# Reading an Interface Change by Change: A Nanobody Against an SgcJ/EcaC Family Oxidoreductase

## The target and its site

The target was an SgcJ/EcaC family oxidoreductase from Actinomycetes; the chain used here may be one domain of a longer protein.

Target sequence: MSVTTEVVADAVRAVFDELSRTWAAGDGDGFAAHFADDATVVLPGAHLPSRDAIRAGMTAAFAGPLKGTSRSHQVLSARALGTDAAVVVTDSRTEFAGSPGPAEWATWVFTRRDDRWLVAAYHGCPQASA

The binder was a nanobody, a single antibody domain that meets its target mainly through three loops, CDR1, CDR2 and CDR3.

Starting binder sequence: QVQLQESGGGLVQAGGSLRLSCAASGTISPNDIIGWYRQAPGKQREWVAGILISGSGRYADFVKGRFTISRDNAKNTVFLQMNSLKPEDTAVYYCNRGYLAFVFEQDPWGKGTQVTVSS

Structure prediction before any mutation:
């Protein structure tokens, strides 16, 4: 039975709110808890192959260059892929030094496990070229 | 791809100053943060300061007020001006490139540049 687009959009917005909250709190464990254990993150110059790698990296970053920053996500589209997966595109930004930073496009794959939506994959890139 | 090269370290008395340079080969993205890190013997590498292409700088609490990070876009170089140096600042200093969304140690670390502050 398919999950409707509206239900998926509401569920993933709740996850993005939690990702933003844990980021602002500098909470690497709480942030990583929204990722599947085998989740991947791909960025320019980085490939993180697991939730443990994500937890370790974000914990270090929140103690360093990301300390005191916040990050926001605006859902541009969200669609169900059957009952237990979704693909989501966001406009995402990190506030740095009191100002919004450069924008990213990001594609997220979500999986539903035990009525929880978890990030299975993230791929982000700059919206603007240098 | 971007390669970063550290320079400017040396031996200095407590209270003295040094200026470190991080020369980049290749294009730095607006979403990149160039960071200075340091590692003293037997300790973990720790973040010191970071700067965006826009020129906004951030500092670890322990160095704020003594160090200034800056950028010369024409030379594609990031600087760390270190004033009022203390023996505790003795370490190998490294620069590296992170990405704002998930800032990690992404590239192989360079050789770094040694800073030694004598009493």
């Amino acid at each position: 039975m398919s999950v409707t687009t509206e239900v998926v959009a509401d569920a993933v917005r709740a996850v993005f709110d939690e990702l933003s909250r844990t980021w602002a709190a500098g909470d690497g464990d709480g942030f990583a808890a929204h990722f599947a254990d085998d989740a991947t993150v791909v960025l320019p110059g980085a490939h993180l192959p697991s939730r443990d790698a994500i937890r370790a990296g974000m914990t270090a970053a929140f103690a360093g260059p990301l300390k005191g920053t916040s990050r926001s996500h605006q859902v541009l589209s969200a669609r169900a892929l059957g009952t237990d997966a979704a693909v989501v595109v966001t406009d995402s930004r990190t506030e740095f030094a009191g100002s919004p930073g450069p924008a990213e496009w990001a594609t997220w794959v979500f999986t539903r496990r035990d009525d929880r939506w978890l990030v299975a994959a993230y791929h982000g890139c700059p919206q603007a070229s240098a | 791809q971007v390669q970063l090269q550290e320079s400017g370290g040396g031996l200095v008395q407590a209270g003295g100053s040094l200026r470190l340079s991080c020369a980049a080969s290749g294009t730095i993205s607006p979403n990149d943060i160039i960071g200075w890190y340091r590692q003293a013997p037997g300790k973990q590498r720790e973040w010191v300061a970071g700067i965006l292409i826009s020129g906004s700088g951030r500092y670890a609490d322990f160095v704020k007020g003594r160090f200034t990070i800056s950028r010369d876009n024409a030379k594609n170089t990031v600087f760390l001006q270190m004033n009022s140096l203390k023996p505790e600042d003795t370490a190998v200093y490294y620069c590296n490139r992170g990405y704002l969304a998930f800032v990690f140690e992404q590239d192989p670390w360079g050789k770094g540049t040694q800073v030694t502050v004598s009493s």

Residues are numbered sequentially along each chain. Every structure and every outcome below was computed, and nothing was measured in a laboratory.

The target's site was largely nonpolar. F31, F35, V41, L43, M58 and Y122 lined a greasy pocket, which the binder's F102 filled. Nearby, F96 offered an exposed aromatic face to the binder's I33, L52, R58 and L100. Polar features were few: the acid E104, and a loop from G64 to T69 carrying the base K67, which formed a salt bridge with the binder's D61. Prolines P44, P65, P102 and P126 bordered the site.

Each mutant below was built on the running best, which at first was the starting design.

## 1. R58F with Q106T

This mutant changed R58 in CDR2 and Q106 in CDR3. With R58F and Q106T, binding was predicted to weaken greatly, and the running best stayed as it was. R58 had lain against the target's F96 and hydrogen-bonded to the backbone of K67. F58 kept the first contact but lost the second, probably because a phenylalanine side chain cannot hydrogen-bond in that way. Q106 had only grazed P44 and G45, and T106 touched nothing reliably. The pair was tested together, so the loss could not be divided.

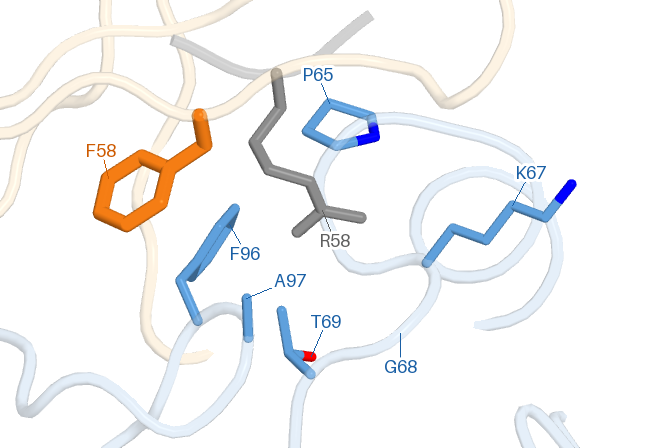
R58F in close-up, with the old side chain in gray, the new one in orange and target residues, including K67 and F96, in blue. In every panel, a dashed line is a polar contact in that particular model; a bond that most other predictions lack is treated as absent in the text.

## 2. I28V with I33T

Both changes fell in CDR1. Against the running best, I28V and I33T together likely lost on binding, by prediction, and were not kept. I33 had rested against the target's F96, and T33 made no lasting contact. I28 had made only a slight touch on A130, which V28 did not keep. A likely factor was that threonine is more polar than isoleucine and suits an aromatic surface less well, though the two changes were not separated.

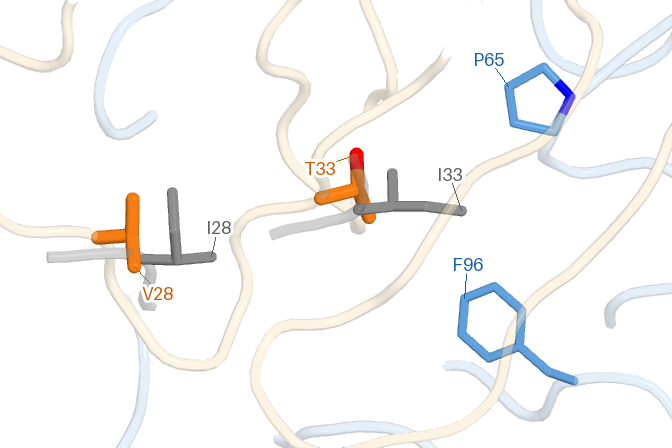
I28V and I33T in close-up, with the target's P65 and F96.

## 3. L52R

This mutant changed L52 in CDR2. The predicted interface with the target after L52R was plausibly less stable, and L52 was retained. Leucine and arginine were both modelled against the target's F96, so the contacts alone did not explain the loss. One possibility is that a charged side chain paid more than leucine did to leave water for a nonpolar surface.

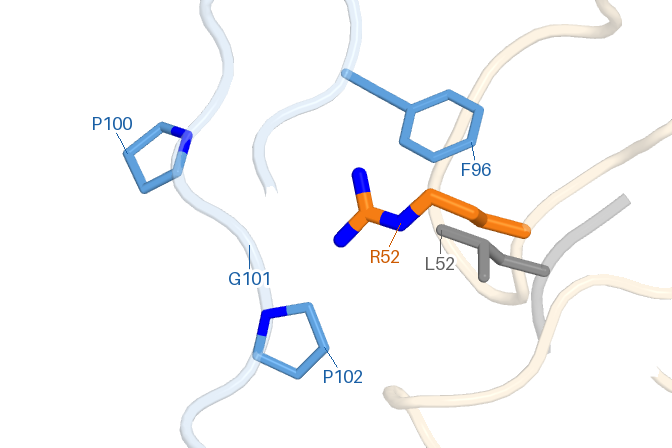
L52R in close-up, with the target's F96 and P102 among the residues drawn.

## 4. Y99D

This mutant changed Y99 in CDR3. In this model, Y99D appeared to leave the binder worse at binding the target, and Y99 was retained. The tyrosine had touched the target's L43, P44, E104 and P126 and hydrogen-bonded to E104. D99 kept only L43 and brought a negative charge close to the negative E104, where repulsion was the probable cost. The binder's N31 gained a hydrogen bond to E104, but this did not rescue the prediction.

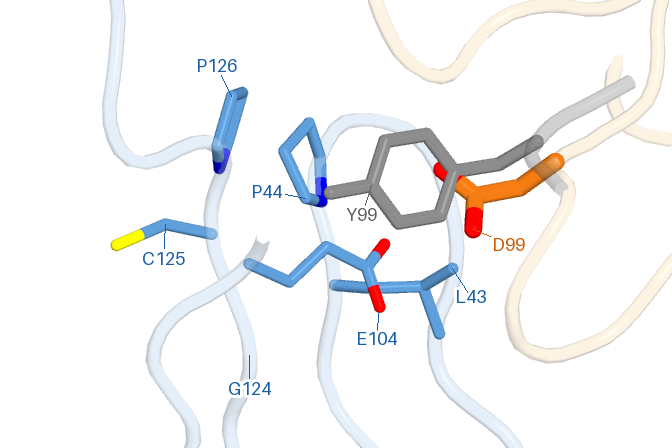
Y99D in close-up, with the target's L43, P44, E104 and P126 among the residues drawn.

## 5. Y99S with F104Y

Both changes fell in CDR3. Under Y99S and F104Y, the predicted affinity of this binder moved downward, and neither was carried forward. S99 made only a faint contact with the target's L43, giving up the tyrosine's other partners. F104 had sat against L48, G57 and M58, whereas Y104 lay against A46. Serine is much smaller than tyrosine, which may have contributed, but the pair did not show which change cost more.

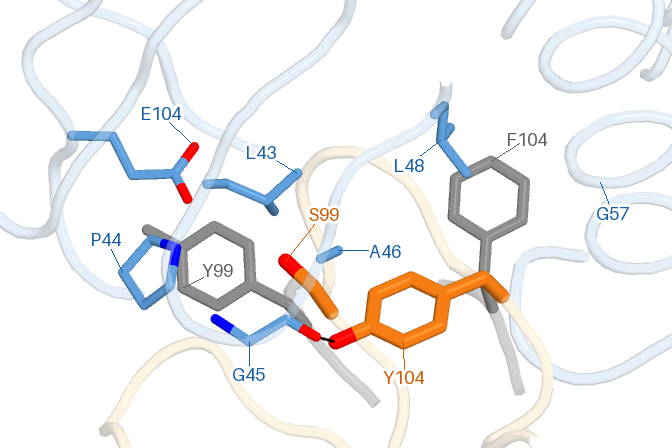
Y99S and F104Y in close-up, with the target's L43, A46, L48 and E104 among the residues drawn.

## 6. N31A

This mutant changed N31 in CDR1. With N31A, binding was predicted to weaken, and N31 was retained. The asparagine had touched the target's P102 and P126, while A31 reached only P126. Alanine's smaller side chain probably accounted for the lost contact.

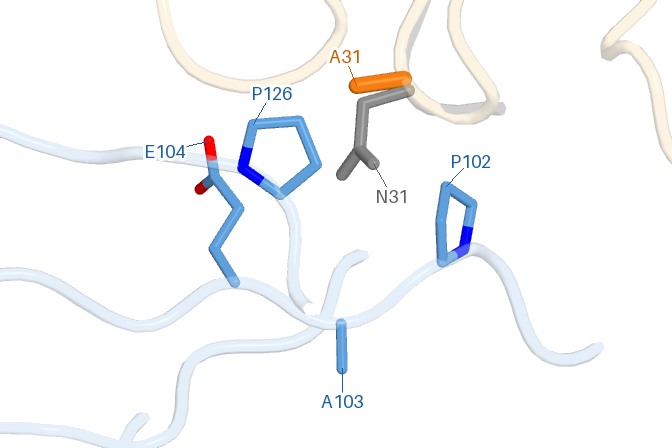
N31A in close-up, with the target's P102, E104 and P126 among the residues drawn.

## 7. L52G with Y99S

This mutant changed L52 in CDR2 and Y99 in CDR3. Against the running best, L52G and Y99S together likely lost on binding by a wide margin, by prediction, and both were dropped. The model could not place this binder with confidence, so its new contacts could not be read. The changes removed two sizeable side chains, one from F96 and one from the L43 and E104 region, and that combined loss of bulk may have been the cause.

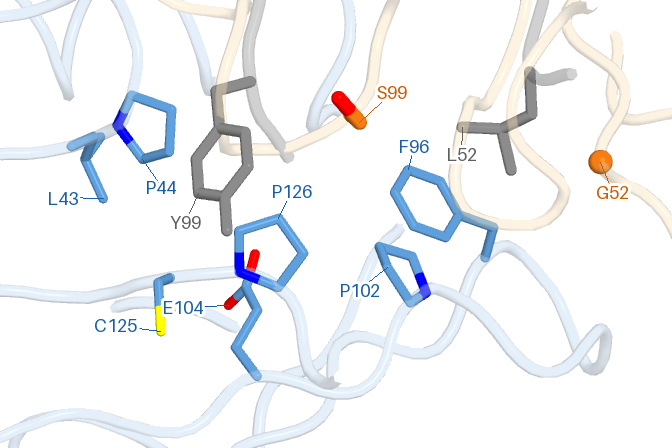
L52G and Y99S in close-up, with the target's L43, F96 and E104 among the residues drawn.

## 8. R58S with F102L

This mutant changed R58 in CDR2 and F102 in CDR3. The predicted interface with the target after R58S and F102L was plausibly less stable, and neither change was kept. F102 had filled the pocket of F31, F35, V41, L43, M58 and Y122, but L102 touched only L43. S58 merely brushed P65 and K67, without the arginine's hydrogen bond. Leucine probably filled the pocket less well than the aromatic ring, although the whole binder also shifted and the two effects remained entangled.

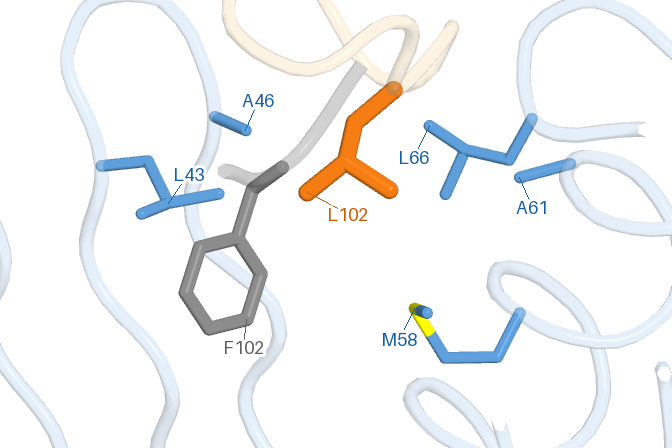
F102L in close-up, with the old binder laid onto the new pose and the target's L43, A46 and M58 among the residues drawn.

## 9. Q106T

This mutant made a single change in CDR3. In this model, Q106T appeared to leave the binder no better or worse at binding the target, and the running best kept Q106. T106 lay against the target's G45, where Q106 had made only light contact with P44 and G45. Because this change alone was nearly neutral, the large predicted loss in the first mutant probably came mostly from R58F.

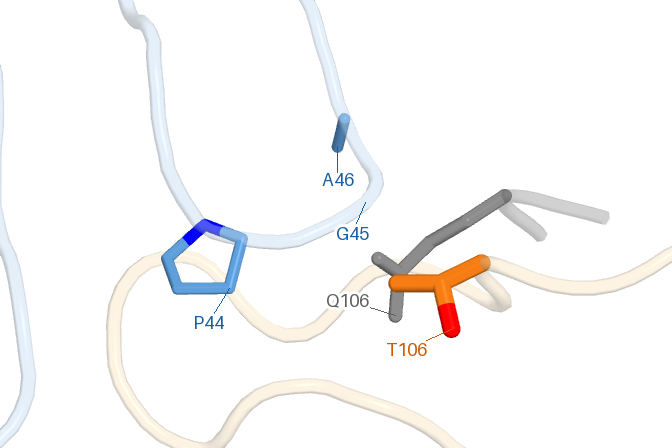
Q106T in close-up, with the target's P44, G45 and A46.

## 10. L100I with V103G

Both changes fell in CDR3. Under L100I and V103G, the predicted affinity of this binder moved upward, and both were carried into the new running best. L100 had touched the target's F96 and P102. I100 touched T94 and P102, and its backbone hydrogen-bonded to T94. G103 gave up the valine's contact with P65 and L66, and R58 lost its hydrogen bond to K67. The new backbone bond may have helped, but with contacts both gained and lost, the improvement could not be assigned to either change.

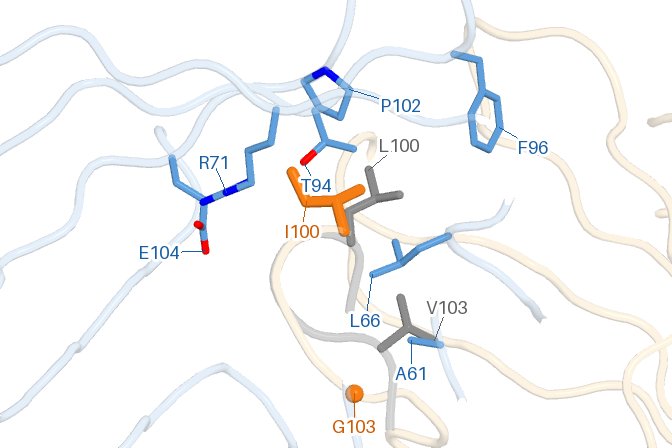
L100I and V103G in close-up, with the target's L66, T94, F96 and P102 among the residues drawn.

## 11. A101S

This mutant changed A101 in CDR3. With A101S, binding was predicted to improve, and S101 joined the running best. A101 had touched the target's L43, whereas S101 hydrogen-bonded to E104. Serine's hydroxyl, absent from alanine, probably suited this acid. Elsewhere, I33 and I100 both regained contact with F96, and F102 reached I54.

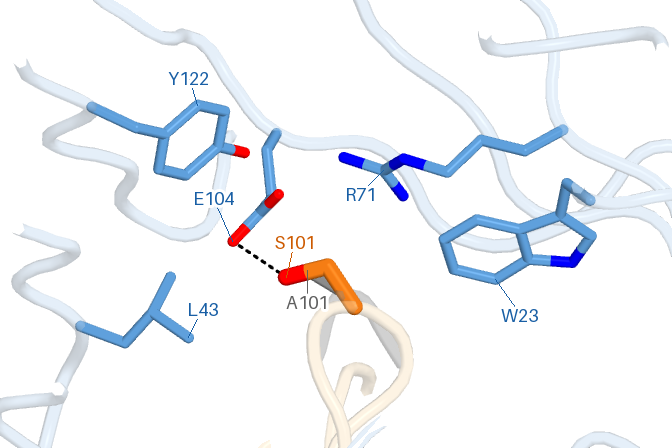
A101S in close-up, with the target's L43 and E104 among the residues drawn.

## 12. Q106D

This mutant returned to position 106 in CDR3. Against the running best, Q106D likely won on binding, by prediction, and D106 was carried forward. D106 itself made no dependable contact with the target, so the gain was not explained locally. Elsewhere, N31 gained a hydrogen bond to E104 and R58 reached A97, while Y99 lost its own hydrogen bond to E104.

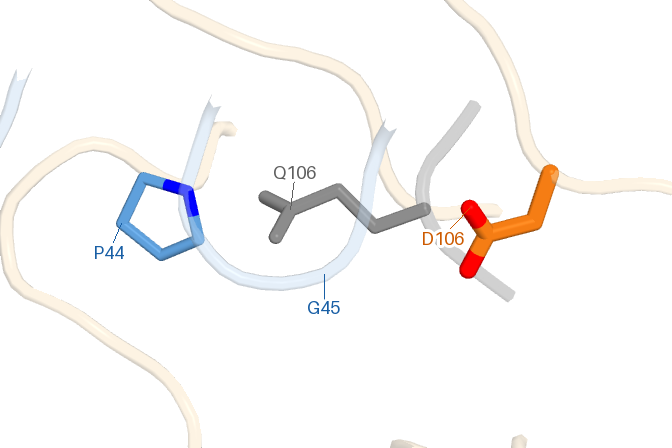
Q106D in close-up, with the target's P44 and G45.

## 13. S29F

This mutant changed S29 in CDR1. The predicted interface with the target after S29F was plausibly less stable, and S29 was retained. Serine had made no lasting contact, while F29 lay against the target's A130. Meanwhile N31 lost its packing against E104, and the binder's R97 lost a hydrogen bond to the backbone of P44. The added ring may have gained too little from the small alanine to offset those losses.

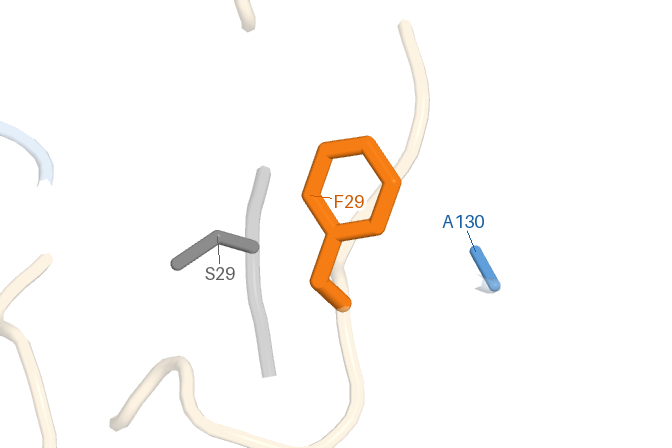
S29F in close-up, with the target's A130.

## 14. G98L with Y99N

Both changes fell in CDR3. In this model, G98L and Y99N appeared to leave the binder far worse at binding the target, and neither was kept. G98 had made no lasting contact, while L98 lay against the target's P65 and L66. Y99, which in this running best touched L43 and P44 and hydrogen-bonded to the backbone of P44, became an asparagine touching only L43. R58 also lost contact with T69 and A97. The lost contacts were modest for so large a drop, and the pair left its source open.

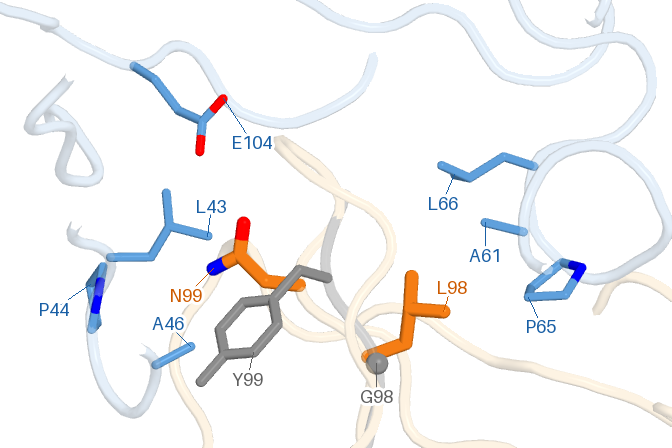
G98L and Y99N in close-up, with the target's L43, P44, P65 and L66 among the residues drawn.

## 15. I33L with Y99N

This mutant changed I33 in CDR1 and Y99 in CDR3. Under I33L and Y99N, the predicted affinity of this binder did not noticeably move, and the running best stayed as it was. L33 kept the contact with the target's F96 and added P65. N99 again touched only L43, but R97 gained contact with G45. Since Y99N was tolerated here, G98L became the likelier source of the previous mutant's loss.

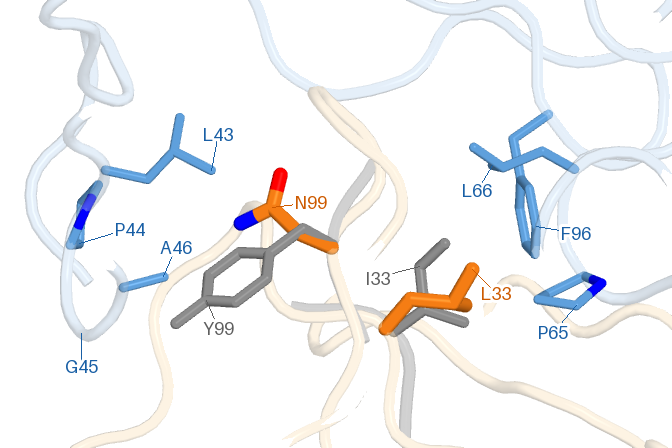
I33L and Y99N in close-up, with the target's L43, P44, P65 and F96 among the residues drawn.

## 16. I33L

This mutant made the CDR1 change alone. With I33L, binding was predicted to hold steady, and I33 was retained. Both side chains rested against the target's F96, as expected of two nonpolar residues of equal size. R97 lost its hydrogen bond to P44, and Y99 its contact there, without a noticeable predicted penalty.

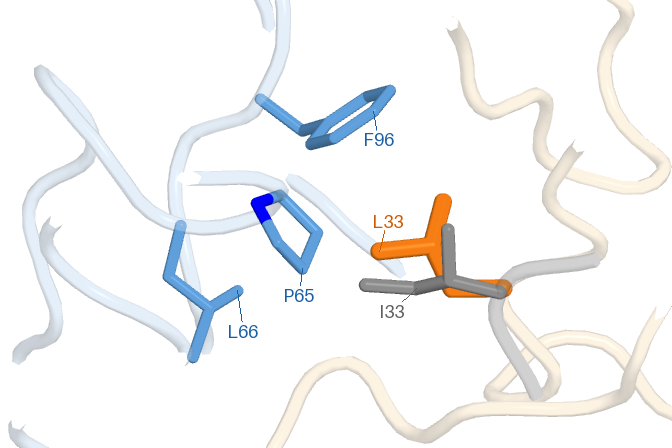
I33L in close-up, with the target's P65, L66 and F96.

## The final design

The overall best was the starting design carrying L100I, V103G, A101S and Q106D. It was predicted to bind far better than the start, with a confidently modelled interface.

Final binder sequence: QVQLQESGGGLVQAGGSLRLSCAASGTISPNDIIGWYRQAPGKQREWVAGILISGSGRYADFVKGRFTISRDNAKNTVFLQMNSLKPEDTAVYYCNRGYISFGFEDDPWGKGTQVTVSS

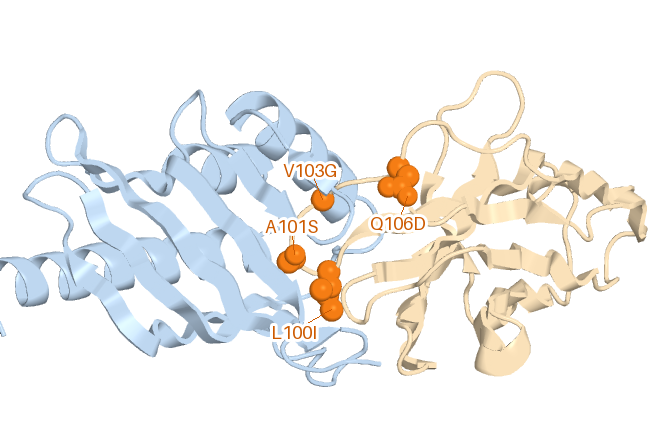
The whole final complex, with the target in pale blue, the binder in pale orange and the side chains that differ from the start as orange spheres.

## What this target wants from a binder

The predictions favor a large aromatic side chain at 102 to fill the pocket around F31, L43 and Y122, though its replacement by leucine was tested only alongside R58S. Around F96 they favor nonpolar bulk at 33 and 52: leucine served as well as isoleucine at 33, while arginine at 52 was disfavored. At 58 they favor a long side chain that can hydrogen-bond to the K67 loop; phenylalanine there was the probable cause of a large loss.

Near E104, uncharged polar groups did best. Asparagine at 31 outperformed alanine, and serine at 101 outperformed alanine, although the final model did not list its bond to E104 among the main contacts. Position 99 should not carry an acid. Tyrosine was kept there, and asparagine appeared tolerable in the later design, but serine was tried only in losing pairs.

Isoleucine at 100 and glycine at 103 were favored as a pair, with their separate shares unknown. Aspartate at 106 was favored for reasons the contacts did not show. The predictions advise against phenylalanine at 29 and, less certainly, leucine at 98. The broad lesson is that an added contact is not automatically a gain: what mattered more was matching greasy surface with greasy side chains, and the few polar spots with partners of suitable charge.